A tryptophan on a strand of very short patch repair endonuclease marks the site this nanobody faces. Around it the target presents aliphatic strand residues, a histidine-bearing loop, and helices with polar and acidic side chains.

Target sequence: MTDNLTKKQRKHTMKQVRSKNTKPEWIVRRTVFRLGFRYRLHRKDLPGKPDLVFPGRKKIIFVHGCFWHQHQGCPASNRPASNTEYWNRKLDRNMERDQKNIEALENDGWRVLVIWECQIKDGEQLKTIIRDFFED

Starting nanobody: EVQLVESGGGVVQPGRSLRLSCAASGFPLRIYFMSWVRQAPGKGLEWIGDISFNGFTNYNPSLKSLVTISRDDSTNTLYLQMNSLRAEDTAIYYCAKSHVPRTLRAYLWGKGTLVTVSS

Predicted complex (target, then binder):
Amino acid sequence: MTDNLTKKQRKHTMKQVRSKNTKPEWIVRRTVFRLGFRYRLHRKDLPGKPDLVFPGRKKIIFVHGCFWHQHQGCPASNRPASNTEYWNRKLDRNMERDQKNIEALENDGWRVLVIWECQIKDGEQLKTIIRDFFED
Amino acid sequence: EVQLVESGGGVVQPGRSLRLSCAASGFPLRIYFMSWVRQAPGKGLEWIGDISFNGFTNYNPSLKSLVTISRDDSTNTLYLQMNSLRAEDTAIYYCAKSHVPRTLRAYLWGKGTLVTVSS
């Protein structure tokens, strides 16, 4: 066995692991699975590359980080005090893209739920939201 | 029983203000996106705005200077404040529950309350 990974390759590998297994995404996946719903991960052919896709039910769940997706009114979404023009443009573009993606999915008949990372701390509330979404 | 009931509609003179209420029963409205939507005679549905679970509001840009959405969690009631009413604001006003912001695809609708703006 040889370790052929360079520093850059190790950094890239850790990014891939984190992007696939982020704590909020894993909590939502486990909750959905324990409630008895089967899903497919990261359909890249759909607008916004949704976190969880339920093709047979025509339902989608996005798991949004409060900073990156700009959860309005959440302390975690406070923008950096420096380089404000860059951050404002970048984060505003993210918000616009999110809206367009959800509209496109809904227009194609998908039903969409957005779960914010700050909502995940209350496990019973999270279960209620997910259960209600699938009972709708 | 799960339902939404709007109230506060009626006949009002142009230029006046009106506050609509939406009482929710059977679920806590604070954990969903709650929205106001209206339908003028002969027209389609028009999204007015919504309020998220943390209290943040989004508005239709064409209406945002004229409306305010608020929520009272202790009474499980959603409100729509409308100012400087015009004849074109005559419509049936609905509150709705949804799982995403800025949508007309609601999972629960109220029966609506009629607002008529007339001299």

All structures and binding outcomes here are computed predictions, with nothing measured. Each mutant is made from, and compared with, the working design, which is the best sequence up to that point.

## Tyr107 to Arg

Under Tyr107 to Arg in CDR3, predicted affinity holds about steady. The tyrosine hydrogen-bonds to target Arg111 and lies against it, Phe133 and Asp136. Arginine keeps only the contact with Arg111, bringing like charges together. The contacts do not explain why this costs so little. Tyrosine stays.

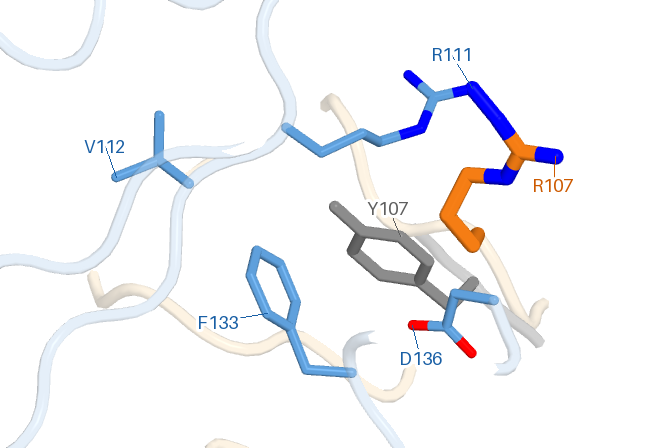
Binder Tyr107 (gray) to Arg (orange), with target Arg111, Phe133 and Asp136 in blue. Only one of the repeated predictions is pictured each time, with dashes for its possible hydrogen bonds; the discussion ignores those that don't recur across predictions.

## Asn54 to Met

Next to the working design, the Asn54 to Met mutant is predicted to bind about equally well. This CDR2 asparagine hydrogen-bonds to target His71 and the Gln72 backbone, whereas methionine rests against His71 and Cys74. Packing seems to compensate for the lost polar contacts, and asparagine is kept.

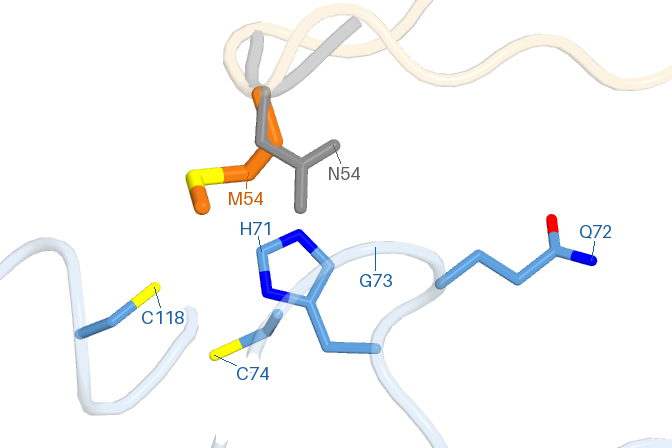
Asn54 to Met beside target His71, Gln72 and Cys74.

## Val100 to Thr

The Val100 to Thr mutant is expected to bind far less strongly. In CDR3, valine nestles among target Ile102, Val112 and Leu113. Threonine has nearly the same shape but replaces a methyl with a hydroxyl, which is probably costly to bury among hydrocarbons. The mutant cannot be placed reliably on the target, and valine stays.

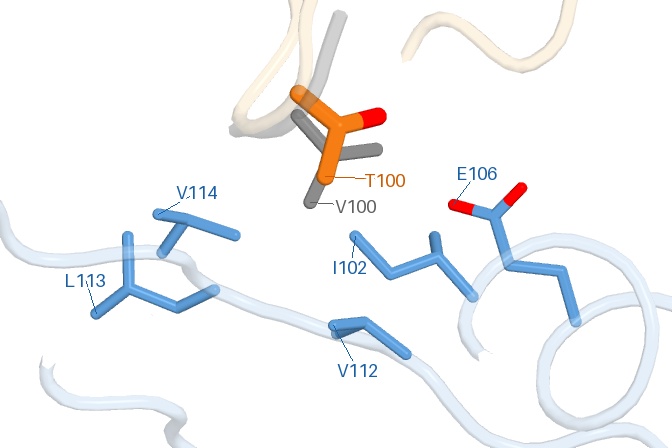
Val100 to Thr among target Ile102, Val112 and Leu113.

## Phe56 to Thr

With Phe56 changed to Thr, computed affinity goes down. The CDR2 phenylalanine leans on target Gln72 and Gly73. Threonine still touches Gln72 and hydrogen-bonds to the backbone of both residues, but these bonds may not repay the cost of displacing water from the loop. The substitution is dropped.

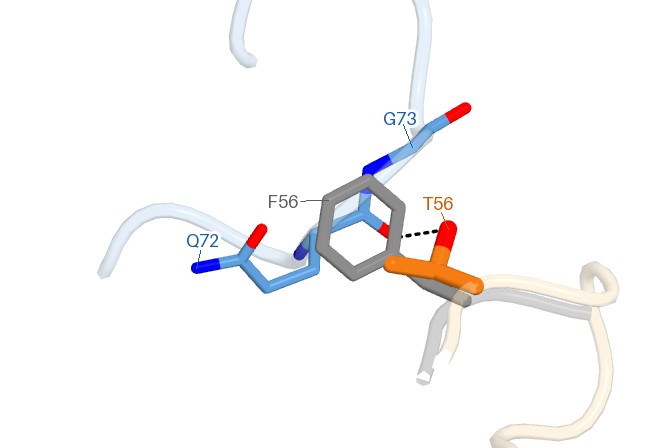
Phe56 to Thr next to target Gln72 and Gly73.

## Phe53 to Gln

Compared with the working design, the Phe53 to Gln mutant binds about as well in the model. The CDR2 ring contacts target His71, Trp116, Cys118 and Gln119, while glutamine offers just a hydrogen bond to His71.

Neighbors may make up the difference: the binder's Ile31 backbone bonds to target Gln119, binder Ser52 bonds to the target's Gln72 backbone, and binder Asn54 meets target Cys74. Phenylalanine remains.

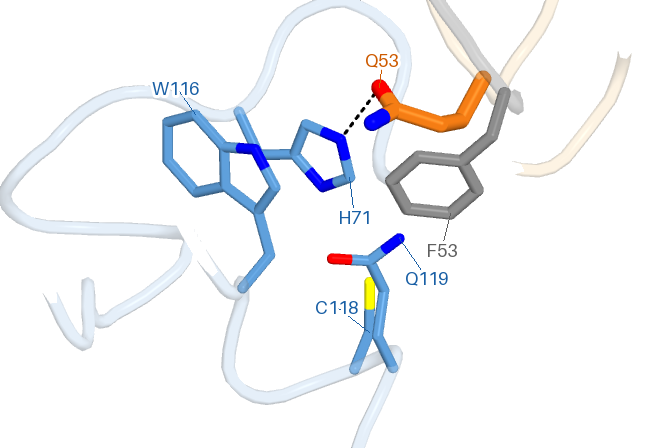
Phe53 to Gln with target His71, Trp116, Cys118 and Gln119.

## Thr103 to Asn

The Thr103 to Asn mutant is predicted to bind about as strongly as the working design. Either side chain hydrogen-bonds from CDR3 to Glu106 on a target helix, suggesting that a small donor is enough here. Threonine is retained.

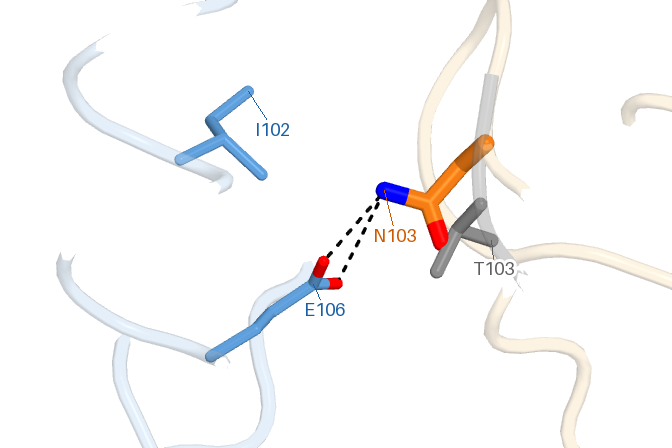
Thr103 to Asn near target Ile102 and Glu106.

## Val100 to Gly

Under Val100 to Gly, predicted affinity falls sharply, and no dependable bound arrangement emerges. Glycine removes the side chain that fits against target Ile102, Val112 and Leu113, and may also loosen CDR3. Taken with the threonine result, this suggests that the patch needs both bulk and nonpolar character. Valine stays.

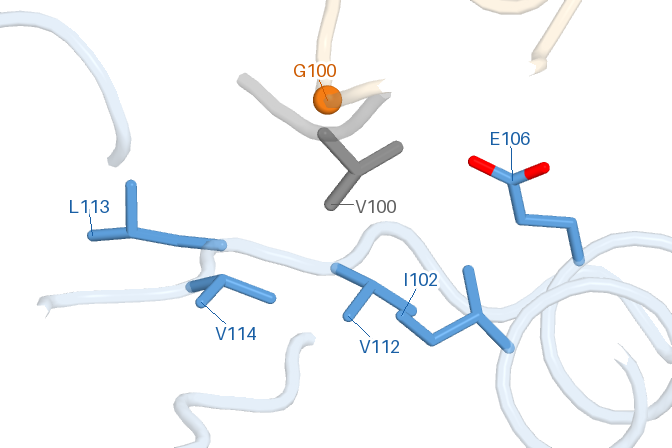
Val100 to Gly, laid onto the working design's pose, with target Ile102, Val112 and Leu113.

## His99 to Tyr

Next to the working design, the His99 to Tyr mutant is predicted to bind far better. The CDR3 histidine touches target Leu113 and Phe133, hydrogen-bonds to Asp136, and pairs backbone to backbone with Val114.

Tyrosine preserves all of this, extends the packing to target Ile129 and Asp136, and hydrogen-bonds to the backbone of Asp132 and Phe133. Binder Tyr32 also gains contact with target Ile129. The longer ring plausibly fills the space between strand and helix while bringing its hydroxyl within reach of polar partners. Tyr99 enters the working design.

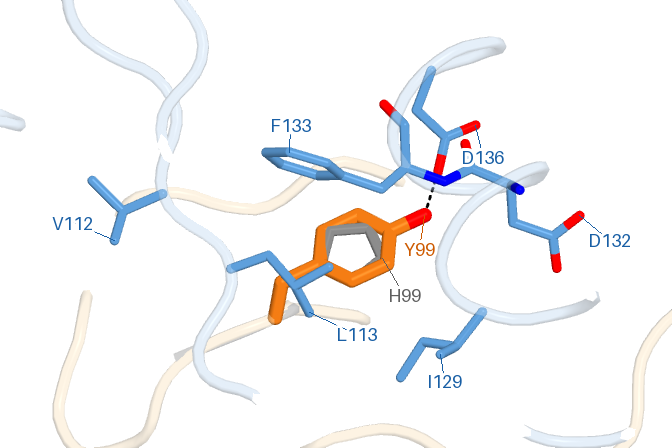
His99 to Tyr amid target Leu113, Ile129, Asp132, Phe133 and Asp136.

## Lys97 to His

The Lys97 to His mutant is expected to bind much more weakly. Lysine forms a salt bridge from CDR3 to target Asp136. Histidine is shorter and mostly neutral, so it probably cannot sustain that pairing, though its modeled placement is too uncertain to tell. Lysine is kept.

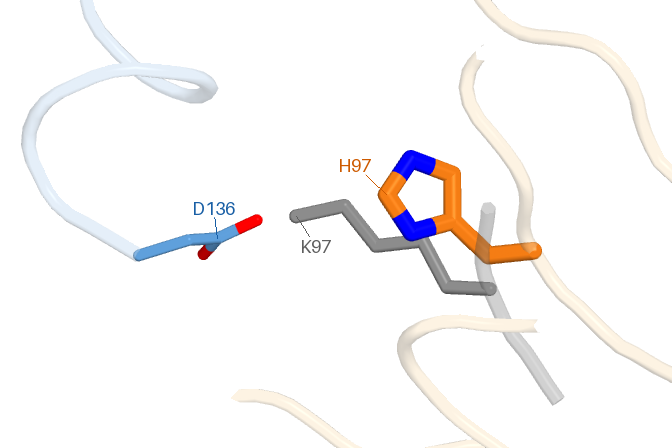
Lys97 to His opposite target Asp136.

## Tyr32 to Lys

With Tyr32 changed to Lys, computed affinity drops steeply. The CDR1 tyrosine lies against target Ile129 and Asp132 and hydrogen-bonds to the latter. Lysine could in principle pair with that aspartate, but the mutant yields no trustworthy pose. A flexible, charged chain seems a poor replacement for a ring on this helix, and tyrosine stays.

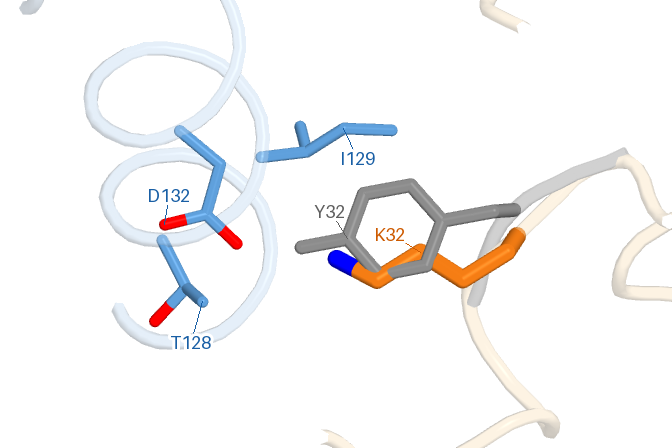
Tyr32 to Lys, overlaid on the working design's pose, with target Thr128, Ile129 and Asp132.

## Arg105 to Asn

Against the working design, the Arg105 to Asn mutant is predicted to bind about equally well. The CDR3 arginine touches target Glu106 and bonds to its backbone, but sits near the like charge of target Arg111. Asparagine also touches and hydrogen-bonds to Glu106, without that repulsion, and binder Tyr107 picks up contact with target Phe133. The exchange appears roughly even, so arginine remains.

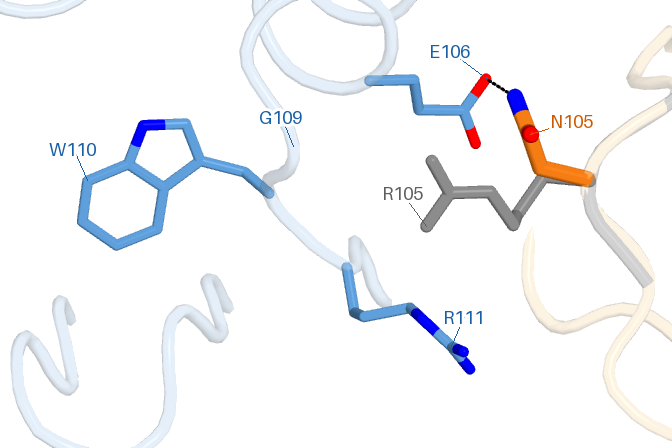
Arg105 to Asn beside target Glu106 and Arg111.

## Phe56 to Gly

The Phe56 to Gly mutant is expected to bind more strongly. Without its ring, this position hardly reaches target Gln72 and Gly73, yet contacts appear elsewhere. Binder Phe33 meets target Trp116, and target His71 gains a hydrogen bond from binder Ser52 and packing from binder Asn54.

Since threonine fares worse than phenylalanine, smaller size alone is not the explanation. Having no side chain at all, or glycine's backbone freedom, may let the neighbors settle closer. Gly56 is carried forward.

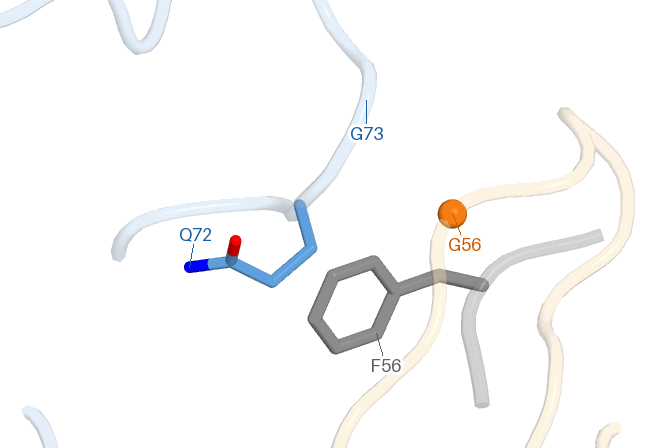
Phe56 to Gly alongside target Gln72 and Gly73.

## Phe33 to Tyr

Under Phe33 to Tyr, predicted affinity goes up. The CDR1 phenylalanine rests against target Trp116, whereas tyrosine hydrogen-bonds to it. The added hydroxyl apparently gives the tryptophan a polar partner worth more than the hydrogen bond lost between binder Asn54 and target His71. Tyr33 joins the working design.

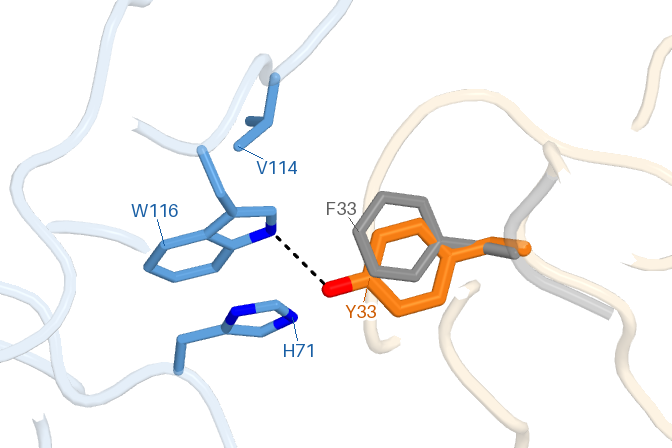
Phe33 to Tyr with target His71, Val114 and Trp116.

## Ser52 to Asn

Next to the working design, the Ser52 to Asn mutant binds about as well in the model. Both residues hydrogen-bond from CDR2 to target His71. Binder Asn54 shifts its packing from target His71 to Gly73, and binder Phe53 loses touch with target Trp116. The preserved bond may be why the rearrangement matters little. Serine stays.

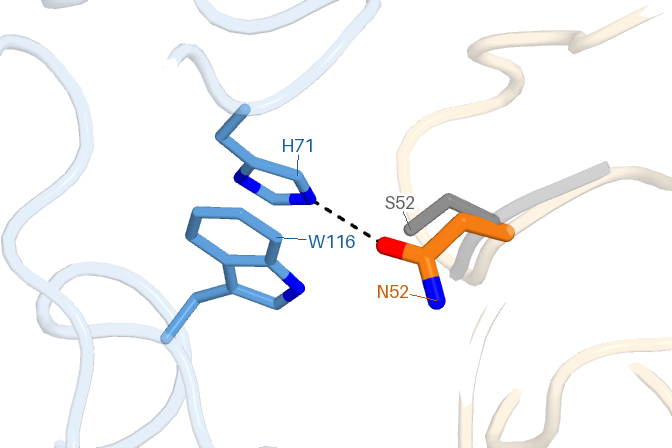
Ser52 to Asn near target His71 and Trp116.

## Tyr99 to Asp

The Tyr99 to Asp mutant is predicted to bind far less strongly. Aspartate keeps the backbone pairing with target Val114, still touches Leu113 and Phe133, and gains a salt bridge to Arg111. However, it gives up the ring's other packing and the hydrogen bonds to target Asp132, Phe133 and Asp136.

Binder Lys97 also loses its bridge to target Asp136, although binder Arg105 is no longer close to target Arg111. A short acid probably underfills the space and is repelled by the target's aspartates. Tyrosine is kept.

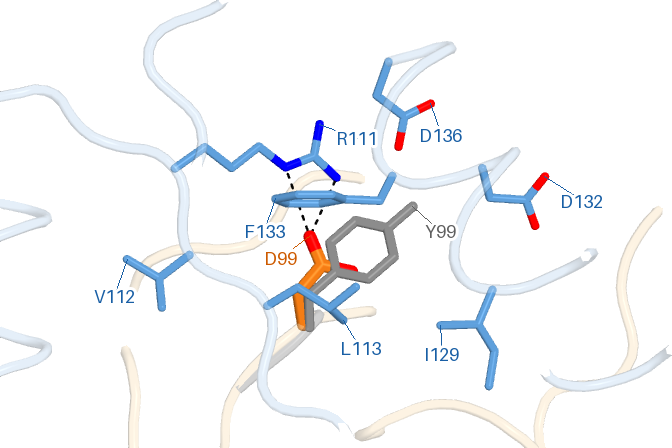
Tyr99 to Asp among target Arg111, Leu113, Asp132, Phe133 and Asp136.

## The resulting design

The best design overall carries His99 to Tyr, Phe56 to Gly and Phe33 to Tyr. It is predicted to bind far better than the start, and its interface is modeled with confidence.

Final sequence: EVQLVESGGGVVQPGRSLRLSCAASGFPLRIYYMSWVRQAPGKGLEWIGDISFNGGTNYNPSLKSLVTISRDDSTNTLYLQMNSLRAEDTAIYYCAKSYVPRTLRAYLWGKGTLVTVSS

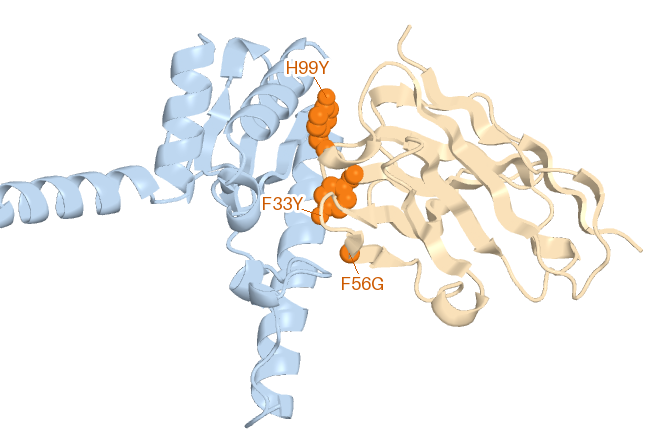
The final complex, with the target pale blue, the binder pale orange and the side chains that differ from the start as orange spheres.

The predictions favor a binder anchored through CDR3, with tyrosine at position 99 spanning strand and helix, nonpolar valine at 100 in the aliphatic patch, and lysine at 97 facing target Asp136. In CDR1 they favor tyrosines at 32, against target Ile129 and Asp132, and at 33, bonded to target Trp116. In CDR2, glycine does best of the residues tried at 56. Binder positions 52, 53, 54, 103, 105 and 107 each tolerate the one alternative tested.

The models argue against a polar or missing side chain at binder position 100, an acid at 99, histidine at 97, lysine at 32 and threonine at 56. A new hydrogen bond or salt bridge does not by itself raise predicted affinity, and the largest gain comes where polar bonds and packing grow together.